Target: DUF6036 domain-containing protein, from the FCB group.

Target sequence: MGNIFNDDFQDFLKSFNECDVEYILVGGYSVILHGYSRTTGDMDIWVRKTKGNYQKIANAFEQFGMPLFDMTEENFLSNPAFDVFTFGRVPVSIDLITKLKGLEFDKAYQNAADYVVEGLKIRLIHYKDLIKAKKAAGRPRDINDIENLENSSD

Starting minibinder sequence: QEREYYLEESEKRAKEIEKKYPDVFGENPENYSISELKSRAKDEEERRAVREWFFTGFRAYKQ

A model of the two together, with the target as the first chain:
């Protein structure tokens, strides 16, 4: 029965919430929260790509006790070589994502909802947007996730 | 090129942390789970060190 997020992930999300970071939980944890129980390793967080949100993220990293490394403002906002910034080691890492194929952040953020998991507030991607993102990605795990999510709701 | 620089810096920082807390990390910390490393930490300072070591695995890329 424990929380599906490990202690480091919980503290990270708590710091994001306290610093008012604009984010949406996506990926494997969002699949679990939408009702398909499976293993996952990485915590995938889609963040708004703006200067204001970068400042909030930087504040949250300071609160959490992490350096930004080379996730500088320029690399986050303006470097076309990067749209994912990963912190951690296999099997657990945190991915900050600035683009998702097939979706726009503003609309997805309006669709998203706050869930509370063991006292932790999480901004969760809307079910329809999760399916859309998985279809756009189209990898075998994404297809499997769609099938299991849609079959469970039957 | 930037990816290569970030990896080297991450590895250097990881080694610095390992040397500062040898009773926690030992010789080959990559051979142990992070849960096992956390269980070796005797206080909050060492627990934070395990967290920091874990997060030195920085990477950046384009999907």
């Amino acid at each position: 029965m424990g929380n599906i997020f490990n202690d480091d992930f919980q503290d990270f999300l708590k710091s994001f919430n306290e610093c008012d970071v604009e984010y949406i939980l996506v990926g494997g944890y969002s699949v679990i929260l939408h009702g398909y129980s499976r293993t996952t390793g990485d915590m995938d967080i889609w963040v708004r790509k703006t200067k204001g949100n970068y400042q909030k993220i930087a504040n949250a990293f300071e609160q959490f006790g992490m350096p930004l490394f080379d996730m500088t403002e320029e690399n986050f906002l303006s470097n076309p070589a990067f749209d994912v910034f990963t912190f951690g080691r296999v099997p657990v890492s945190i991915d900050l994502i600035t683009k998702l194929k097939g979706l726009e952040f503003d609309k997805a953020y309006q669709n998203a909802a706050d869930y509370v998991v063991e006292g932790l507030k999480i901004r969760l991607i809307h079910y329809k947007d999760l399916i859309k993102a998985k279809k756009a990605a189209g990898r075998p795990r994404d297809i499997n996730d769609i099938e299991n999510l849609e079959n469970s709701s039957d | 090129q930037e990816r290569e620089y970030y990896l080297e810096e991450s590895e250097k920082r990881a080694k610095e942390i390992e040397k500062k807390y040898p009773d926690v990390f030992g010789e080959n910390p990559e051979n142990y789970s992070i849960s096992e490393l956390k269980s070796r930490a005797k206080d909050e300072e060492e627990r934070r060190a395990v967290r920091e070591w874990f997060f030195t695995g920085f990477r950046a890329y384009k999907q």

All structures and binding effects here were predicted by computation, not measured in a laboratory.

## Candidate 1

Tyr5Glu versus the starting design: equivalent predicted binding. Tyr5, in the binder's N-terminal loop, only grazed target Asp70, and glutamate found no steady partner. There was apparently little to lose, and the starting design remained the current lead.

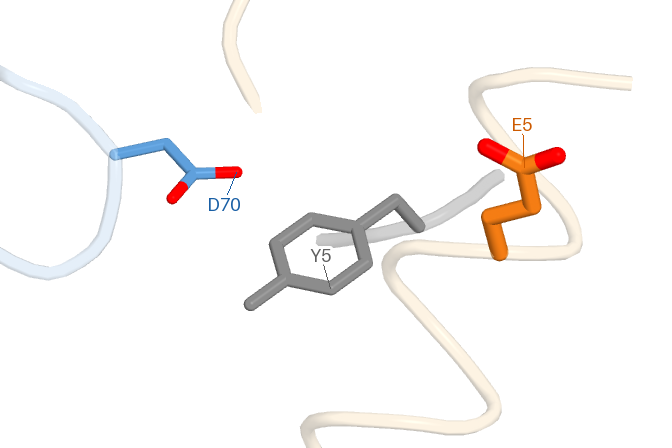
Tyr5Glu near target Asp70, with the old side chain gray, the new one orange and target residues blue. Dashes in these pictures mark polar contacts in a single prediction; a bond that most other predictions lack is treated as absent in the text.

## Candidate 2

Carrying Glu2Leu and Arg51Asn, the modelled complex appeared less stable than the current lead. In binder helix 3, Arg51 had formed salt bridges with target Asp8 and Asp11 and rested against Phe64. The short, neutral asparagine only hydrogen-bonded to the Phe64 backbone. Binder position 2 also lost most of its contact with target Phe82. Losing the charge pairing was the likelier cost, and neither mutation was kept.

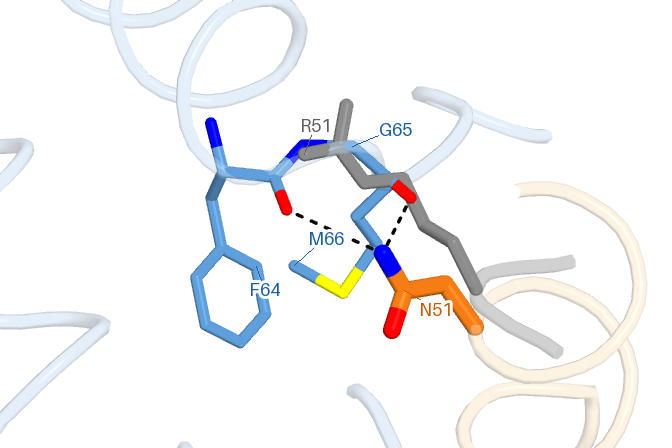
Arg51Asn near target Phe64, Gly65 and Met66, with the old binder laid onto the new pose.

## Candidate 3

The Arg13Tyr and Gly57Gln variant was predicted to perform better than the current lead. In binder helix 1, Arg13 had touched target Phe69; the tyrosine ring also reached Pro67, a plausible fit for this nonpolar patch. Gln57, in the loop before the binder's strand, kept glycine's backbone hydrogen bond to target Gly88 and added contact with Arg89. Either could have helped, and both were carried forward.

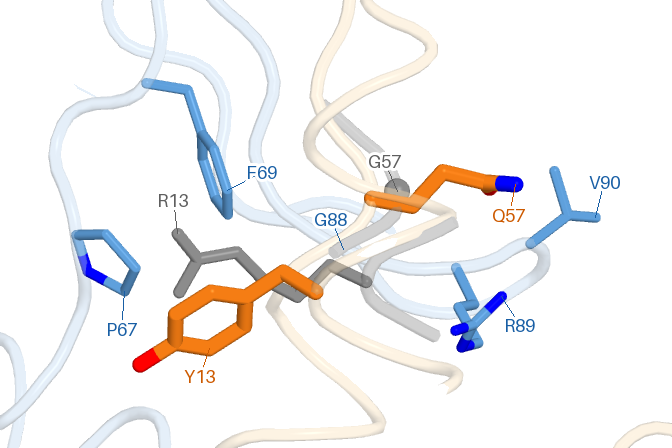
Arg13Tyr and Gly57Gln with target Pro67, Phe69, Gly88, Arg89 and Val90.

## Candidate 4

Together, Arg51Ile and Tyr61Leu seemed to hurt predicted binding severely. The binder could not be placed reliably, so its new contacts were unknown. Isoleucine could not replace Arg51's salt bridges to target Asp8 and Asp11, while leucine displaced a ring that had lain against target Val84. The blame could not be divided, and both were dropped.

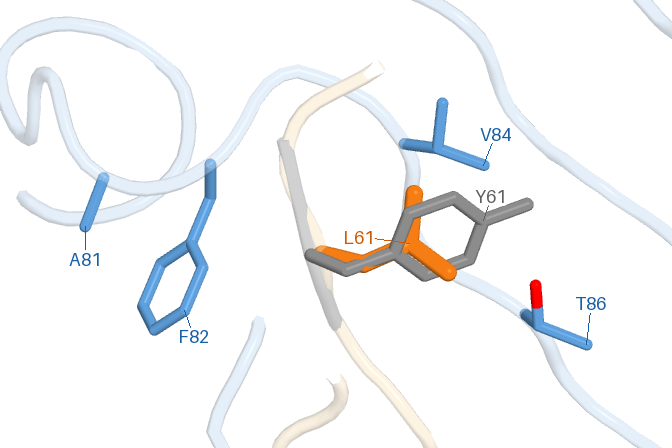
Tyr61Leu with target Ala81, Phe82, Val84 and Thr86.

## Candidate 5

When Thr56Ala was introduced into the current lead, predicted binding improved. Both residues, at the end of binder helix 3, touched target Phe69. A small, helix-friendly methyl group may have suited that aromatic neighbour better than a branched, polar side chain. The binder's N-terminal loop also shifted: Tyr6 gained contacts with target Asp70, Asn75 and Phe82, while Tyr5 and Leu7 lost some. Ala56 was kept.

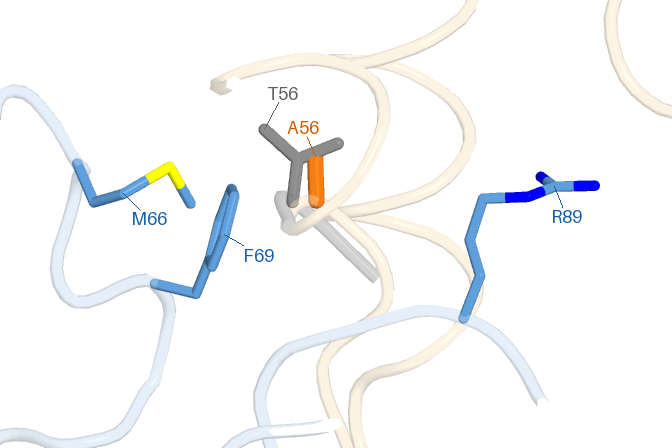
Thr56Ala with target Met66, Phe69 and Arg89.

## Candidate 6

Tyr61His versus the current lead: equivalent in predicted strength. In the binder's strand, histidine preserved the backbone hydrogen bonds to target Asp83 and Val84 and still lay against Val84. The smaller ring evidently did much the same job, and the lead was unchanged.

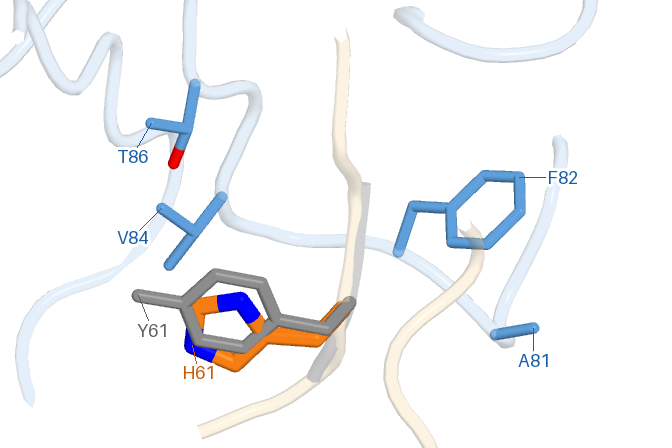
Tyr61His with target Ala81, Phe82, Val84 and Thr86.

## Candidate 7

With Arg51Asn and Gln57Tyr, the computed complex looked less stable than the current lead. Binder Asn51 touched target Phe64 but again gave up the salt bridges to Asp8 and Asp11. Binder Tyr57 kept the backbone bond to target Gly88 and lay across Gly88 and Arg89. Since position 57 lost no contact, suspicion fell mainly on the missing arginine. The pair was set aside.

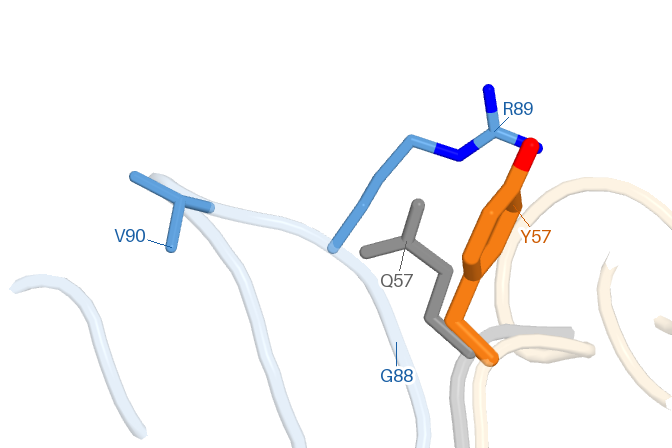
Gln57Tyr with target Gly88, Arg89 and Val90.

## Candidate 8

Against the target, the modelled Tyr13Lys and Ala56Leu variant performed far worse than the current lead. Binder Tyr13 had covered target Pro67 and Phe69, whereas the flexible, charged lysine held no lasting contact. Binder Leu56 still touched Phe69, though its bulk may have crowded the ring. Either could have disturbed this patch, and neither was retained.

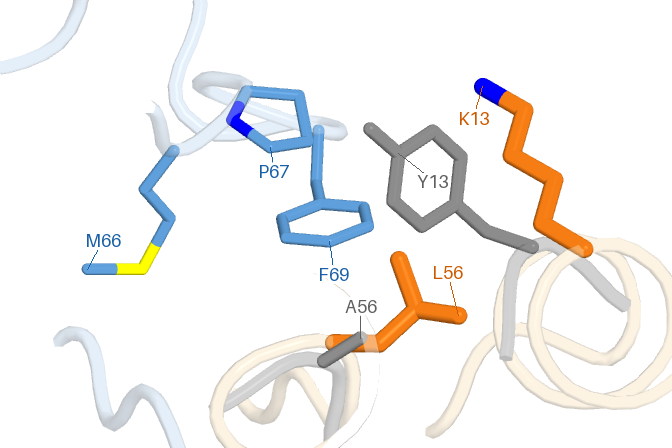
Tyr13Lys and Ala56Leu with target Met66, Pro67 and Phe69.

## Candidate 9

The pairing of Phe54Tyr and Tyr61Arg seemed to help predicted binding. Tyr54, in binder helix 3, contacted target Arg89 and Val92 as phenylalanine had. Binder Arg61 kept the strand pairing and the contact with target Val84. Elsewhere, binder Tyr6 let go as Tyr5 and Leu7 re-engaged target Asp70, with Leu7 also reaching Phe69. The contacts at the mutated positions did not explain the gain. This became the current lead.

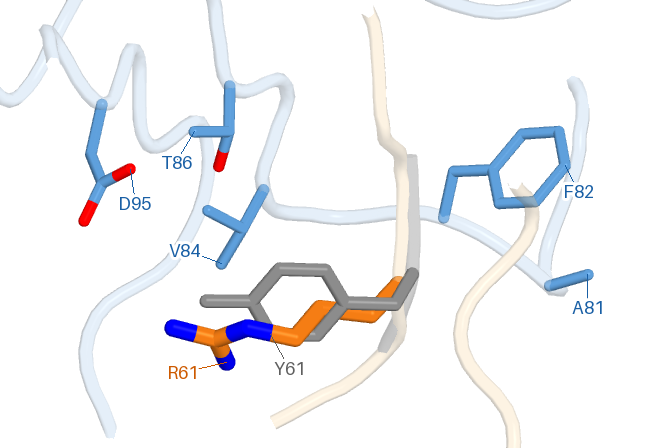
Tyr61Arg with target Ala81, Phe82, Val84, Thr86 and Asp95.

## Candidate 10

When Phe58Tyr and Arg59Glu entered the binder's strand, predicted binding declined. Phe58 had nestled among target Phe69, Asp70, Met71, Phe85 and Phe87. Tyrosine hydrogen-bonded to Asp70 and the Met71 backbone but lost close packing with Met71 and Phe85, perhaps a poor trade in a largely hydrophobic pocket. Binder Glu59 kept the backbone pairing with target Thr86 but lost arginine's packing there and its bond to Gly88. Both were discarded.

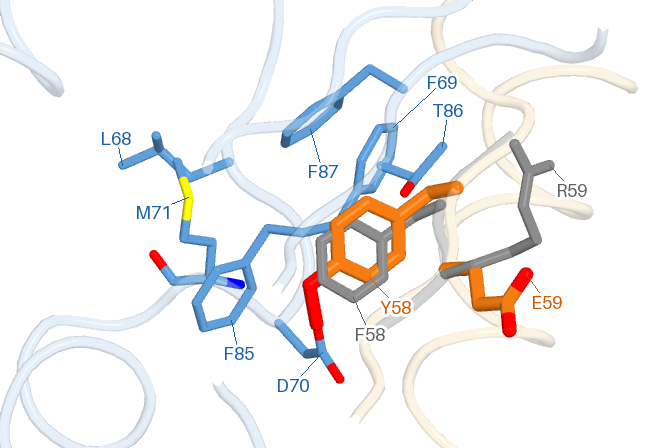
Phe58Tyr and Arg59Glu with target Phe69, Asp70, Met71, Phe85, Thr86 and Phe87.

## Candidate 11

Gln57Met with Phe58Ile versus the current lead: much weaker predicted binding. Binder Met57 reproduced glutamine's contacts, but Ile58 reached only target Phe69 and Phe87, losing Asp70, Met71 and Phe85. An underfilled pocket was the likely cause, and a new salt bridge from binder Arg61 to target Asp95 did not compensate. The lead stood.

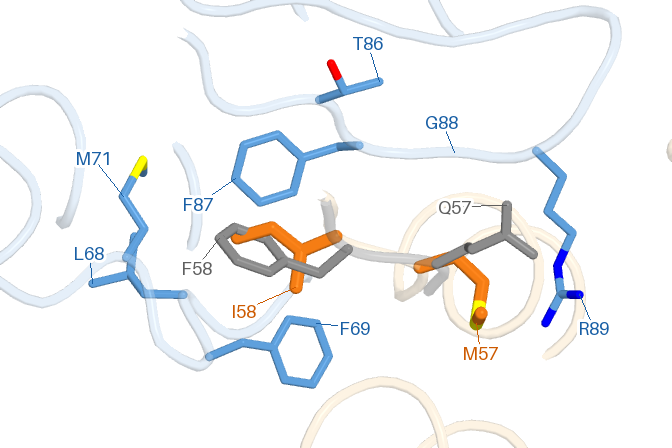
Gln57Met and Phe58Ile with target Phe69, Met71, Phe87, Gly88 and Arg89.

## Candidate 12

Carrying Ser10Ala, the modelled complex appeared as stable as the current lead. Serine and alanine both sat against target Phe69 from binder helix 1, so the hydroxyl seemed dispensable. The lead kept its serine.

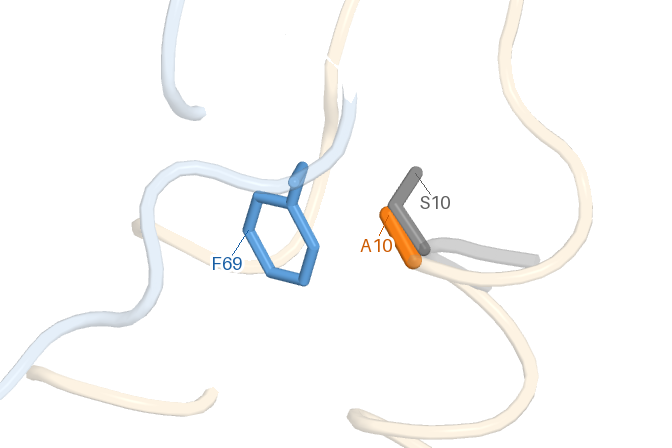
Ser10Ala beside target Phe69.

## Candidate 13

The Arg61Ile and Gln63Arg variant was predicted to perform worse than the current lead. Binder Ile61 kept its backbone bonds but lost side-chain contact with target Val84. At the binder's C-terminus, Arg63 gave up glutamine's side-chain hydrogen bonds to target Asp83 and the Lys99 backbone. It also came close to target Arg139, where like charges probably repelled. Neither mutation went forward.

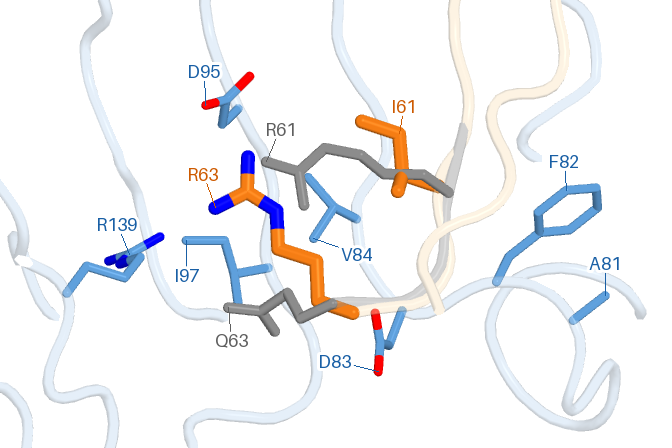
Arg61Ile and Gln63Arg with target Asp83, Val84, Asp95 and Arg139.

## Candidate 14

Tyr5Asp combined with Arg61Asn seemed to hurt predicted binding. Binder Tyr5 had by now been hydrogen-bonding to target Asp70 and leaning on Phe82; aspartate hardly reached Asp70 and shared its charge. Binder Asn61 stayed paired through its backbone but lost the packing against target Val84. Binder Tyr6 moved in toward Asp70 and Phe82 without making up the loss, and the pair was dropped.

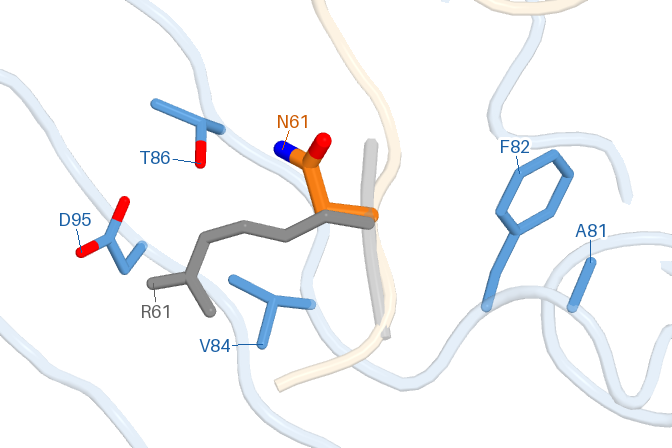
Arg61Asn with target Ala81, Phe82, Val84, Thr86 and Asp95.

## Candidate 15

With Lys38Tyr and Glu52Ile introduced into the current lead, computed binding declined. In binder helix 2, tyrosine replaced Lys38's salt bridge to target Asp8 with a neutral hydrogen bond and packing. In binder helix 3, isoleucine touched target Met66 as glutamate had. The lost charge pairing was the more visible explanation, although it was not tested alone. The lead was unchanged.

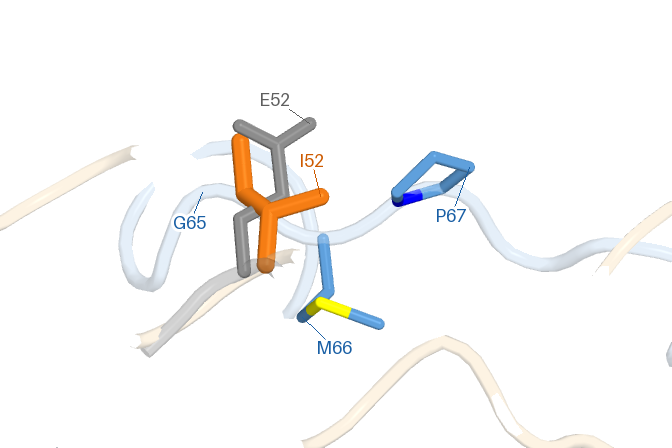
Glu52Ile with target Gly65, Met66 and Pro67.

## Candidate 16

Tyr5Trp with Ser10Leu versus the current lead: far weaker in the prediction. Binder Trp5 did not hold tyrosine's contacts with target Asp70 and Phe82. Binder Leu10 still met target Phe69, but Leu7 lost both Phe69 and Asp70, suggesting that added bulk pushed the N-terminal loop away. Both mutations were left behind.

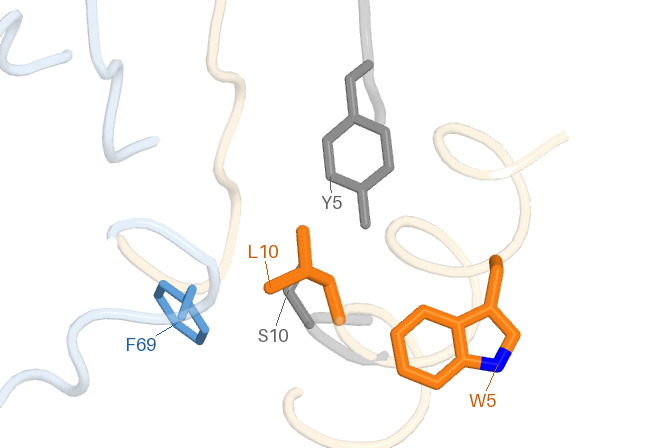
Tyr5Trp and Ser10Leu near target Phe69, with the old binder laid onto the new pose.

## Candidate 17

Carrying Ser10Phe, the computed complex appeared much less stable than the current lead. The new ring touched target Phe69, yet binder Tyr5 lost target Asp70 and binder Leu7 lost Phe69. This single mutation suggested that position 10 had too little room for a large side chain, consistent with the leucine result. It was not kept.

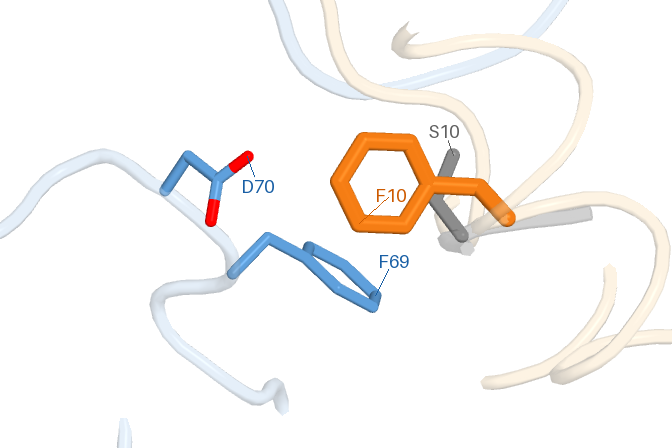
Ser10Phe with target Phe69 and Asp70.

## Candidate 18

Against the target, the Leu7Ser and Ser10Ala variant was predicted to perform better than the current lead. Binder Leu7 had lain against target Phe69 and Asp70; serine left Phe69 and hydrogen-bonded to Asp70, a natural match for an acidic side chain. Binder Ala10 still touched Phe69, now joined by binder Glu9, while Trp53 of the binder lost target Arg89. Because Ser10Ala alone had made little difference to this same lead, Ser7 probably drove the gain, possibly helped by the alanine. Both were kept.

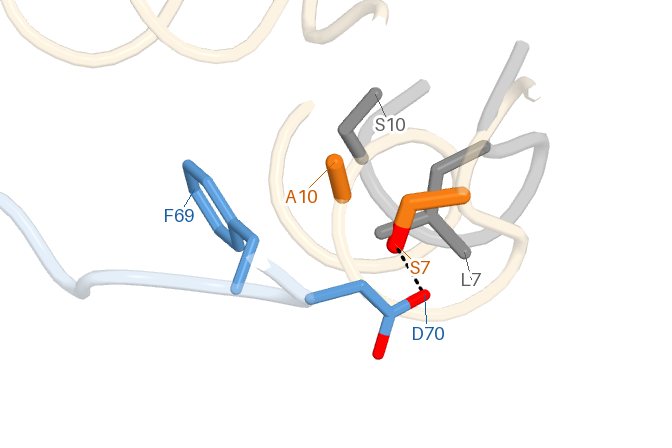
Leu7Ser and Ser10Ala with target Phe69 and Asp70.

## The resulting design

Candidate 18 was the best design overall, with a confidently modelled interface and far better predicted binding than the start. It carried Leu7Ser, Ser10Ala, Arg13Tyr, Phe54Tyr, Thr56Ala, Gly57Gln and Tyr61Arg.

Final sequence: QEREYYSEEAEKYAKEIEKKYPDVFGENPENYSISELKSRAKDEEERRAVREWYFAQFRARKQ

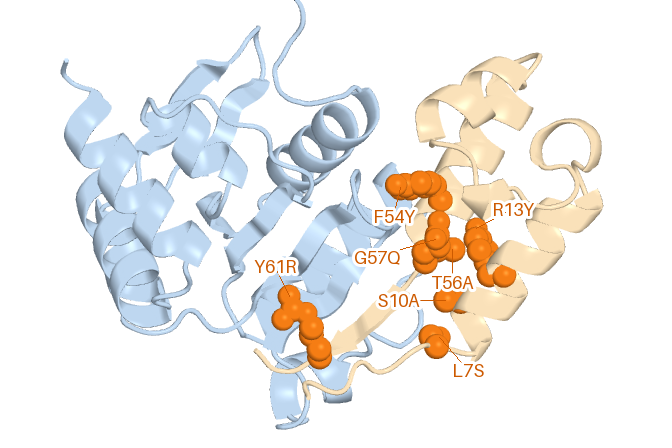
The whole final complex, with the target pale blue, the binder pale orange and side chains that differ from the start as orange spheres.

## What the target wants

The predictions favored a hydrophobic centre. Binder Phe58 filled the pocket lined by target Phe69, Met71, Phe85 and Phe87, while binder Phe55, never mutated, lay against target Phe9, Met66, Phe87, Val92 and Ile94. Around target Phe69, they favored small residues at binder positions 10 and 56 and an aromatic ring at 13. Target Asp70 was well served by hydrogen-bond donors, the binder's Tyr5 and Ser7.

Binder residues 57 to 63 ran along the target's 83 to 88 stretch through backbone hydrogen bonds. The favored side chains there were arginine at 59, glutamine at 63, and arginine or a ring at 61 to cover target Val84. Binder Tyr54 and Gln57 lay against target Arg89. Opposite target Asp8 and Asp11, the predictions favored positive charge from binder Lys38 and Arg51.

They argued against neutralizing those charges, making binder position 58 smaller or more polar, adding bulk at 10 or 56, and placing a positive charge near target Arg139. Most of these warnings came from paired mutations and remained inferences; only the predicted penalty for phenylalanine at position 10 was seen in isolation.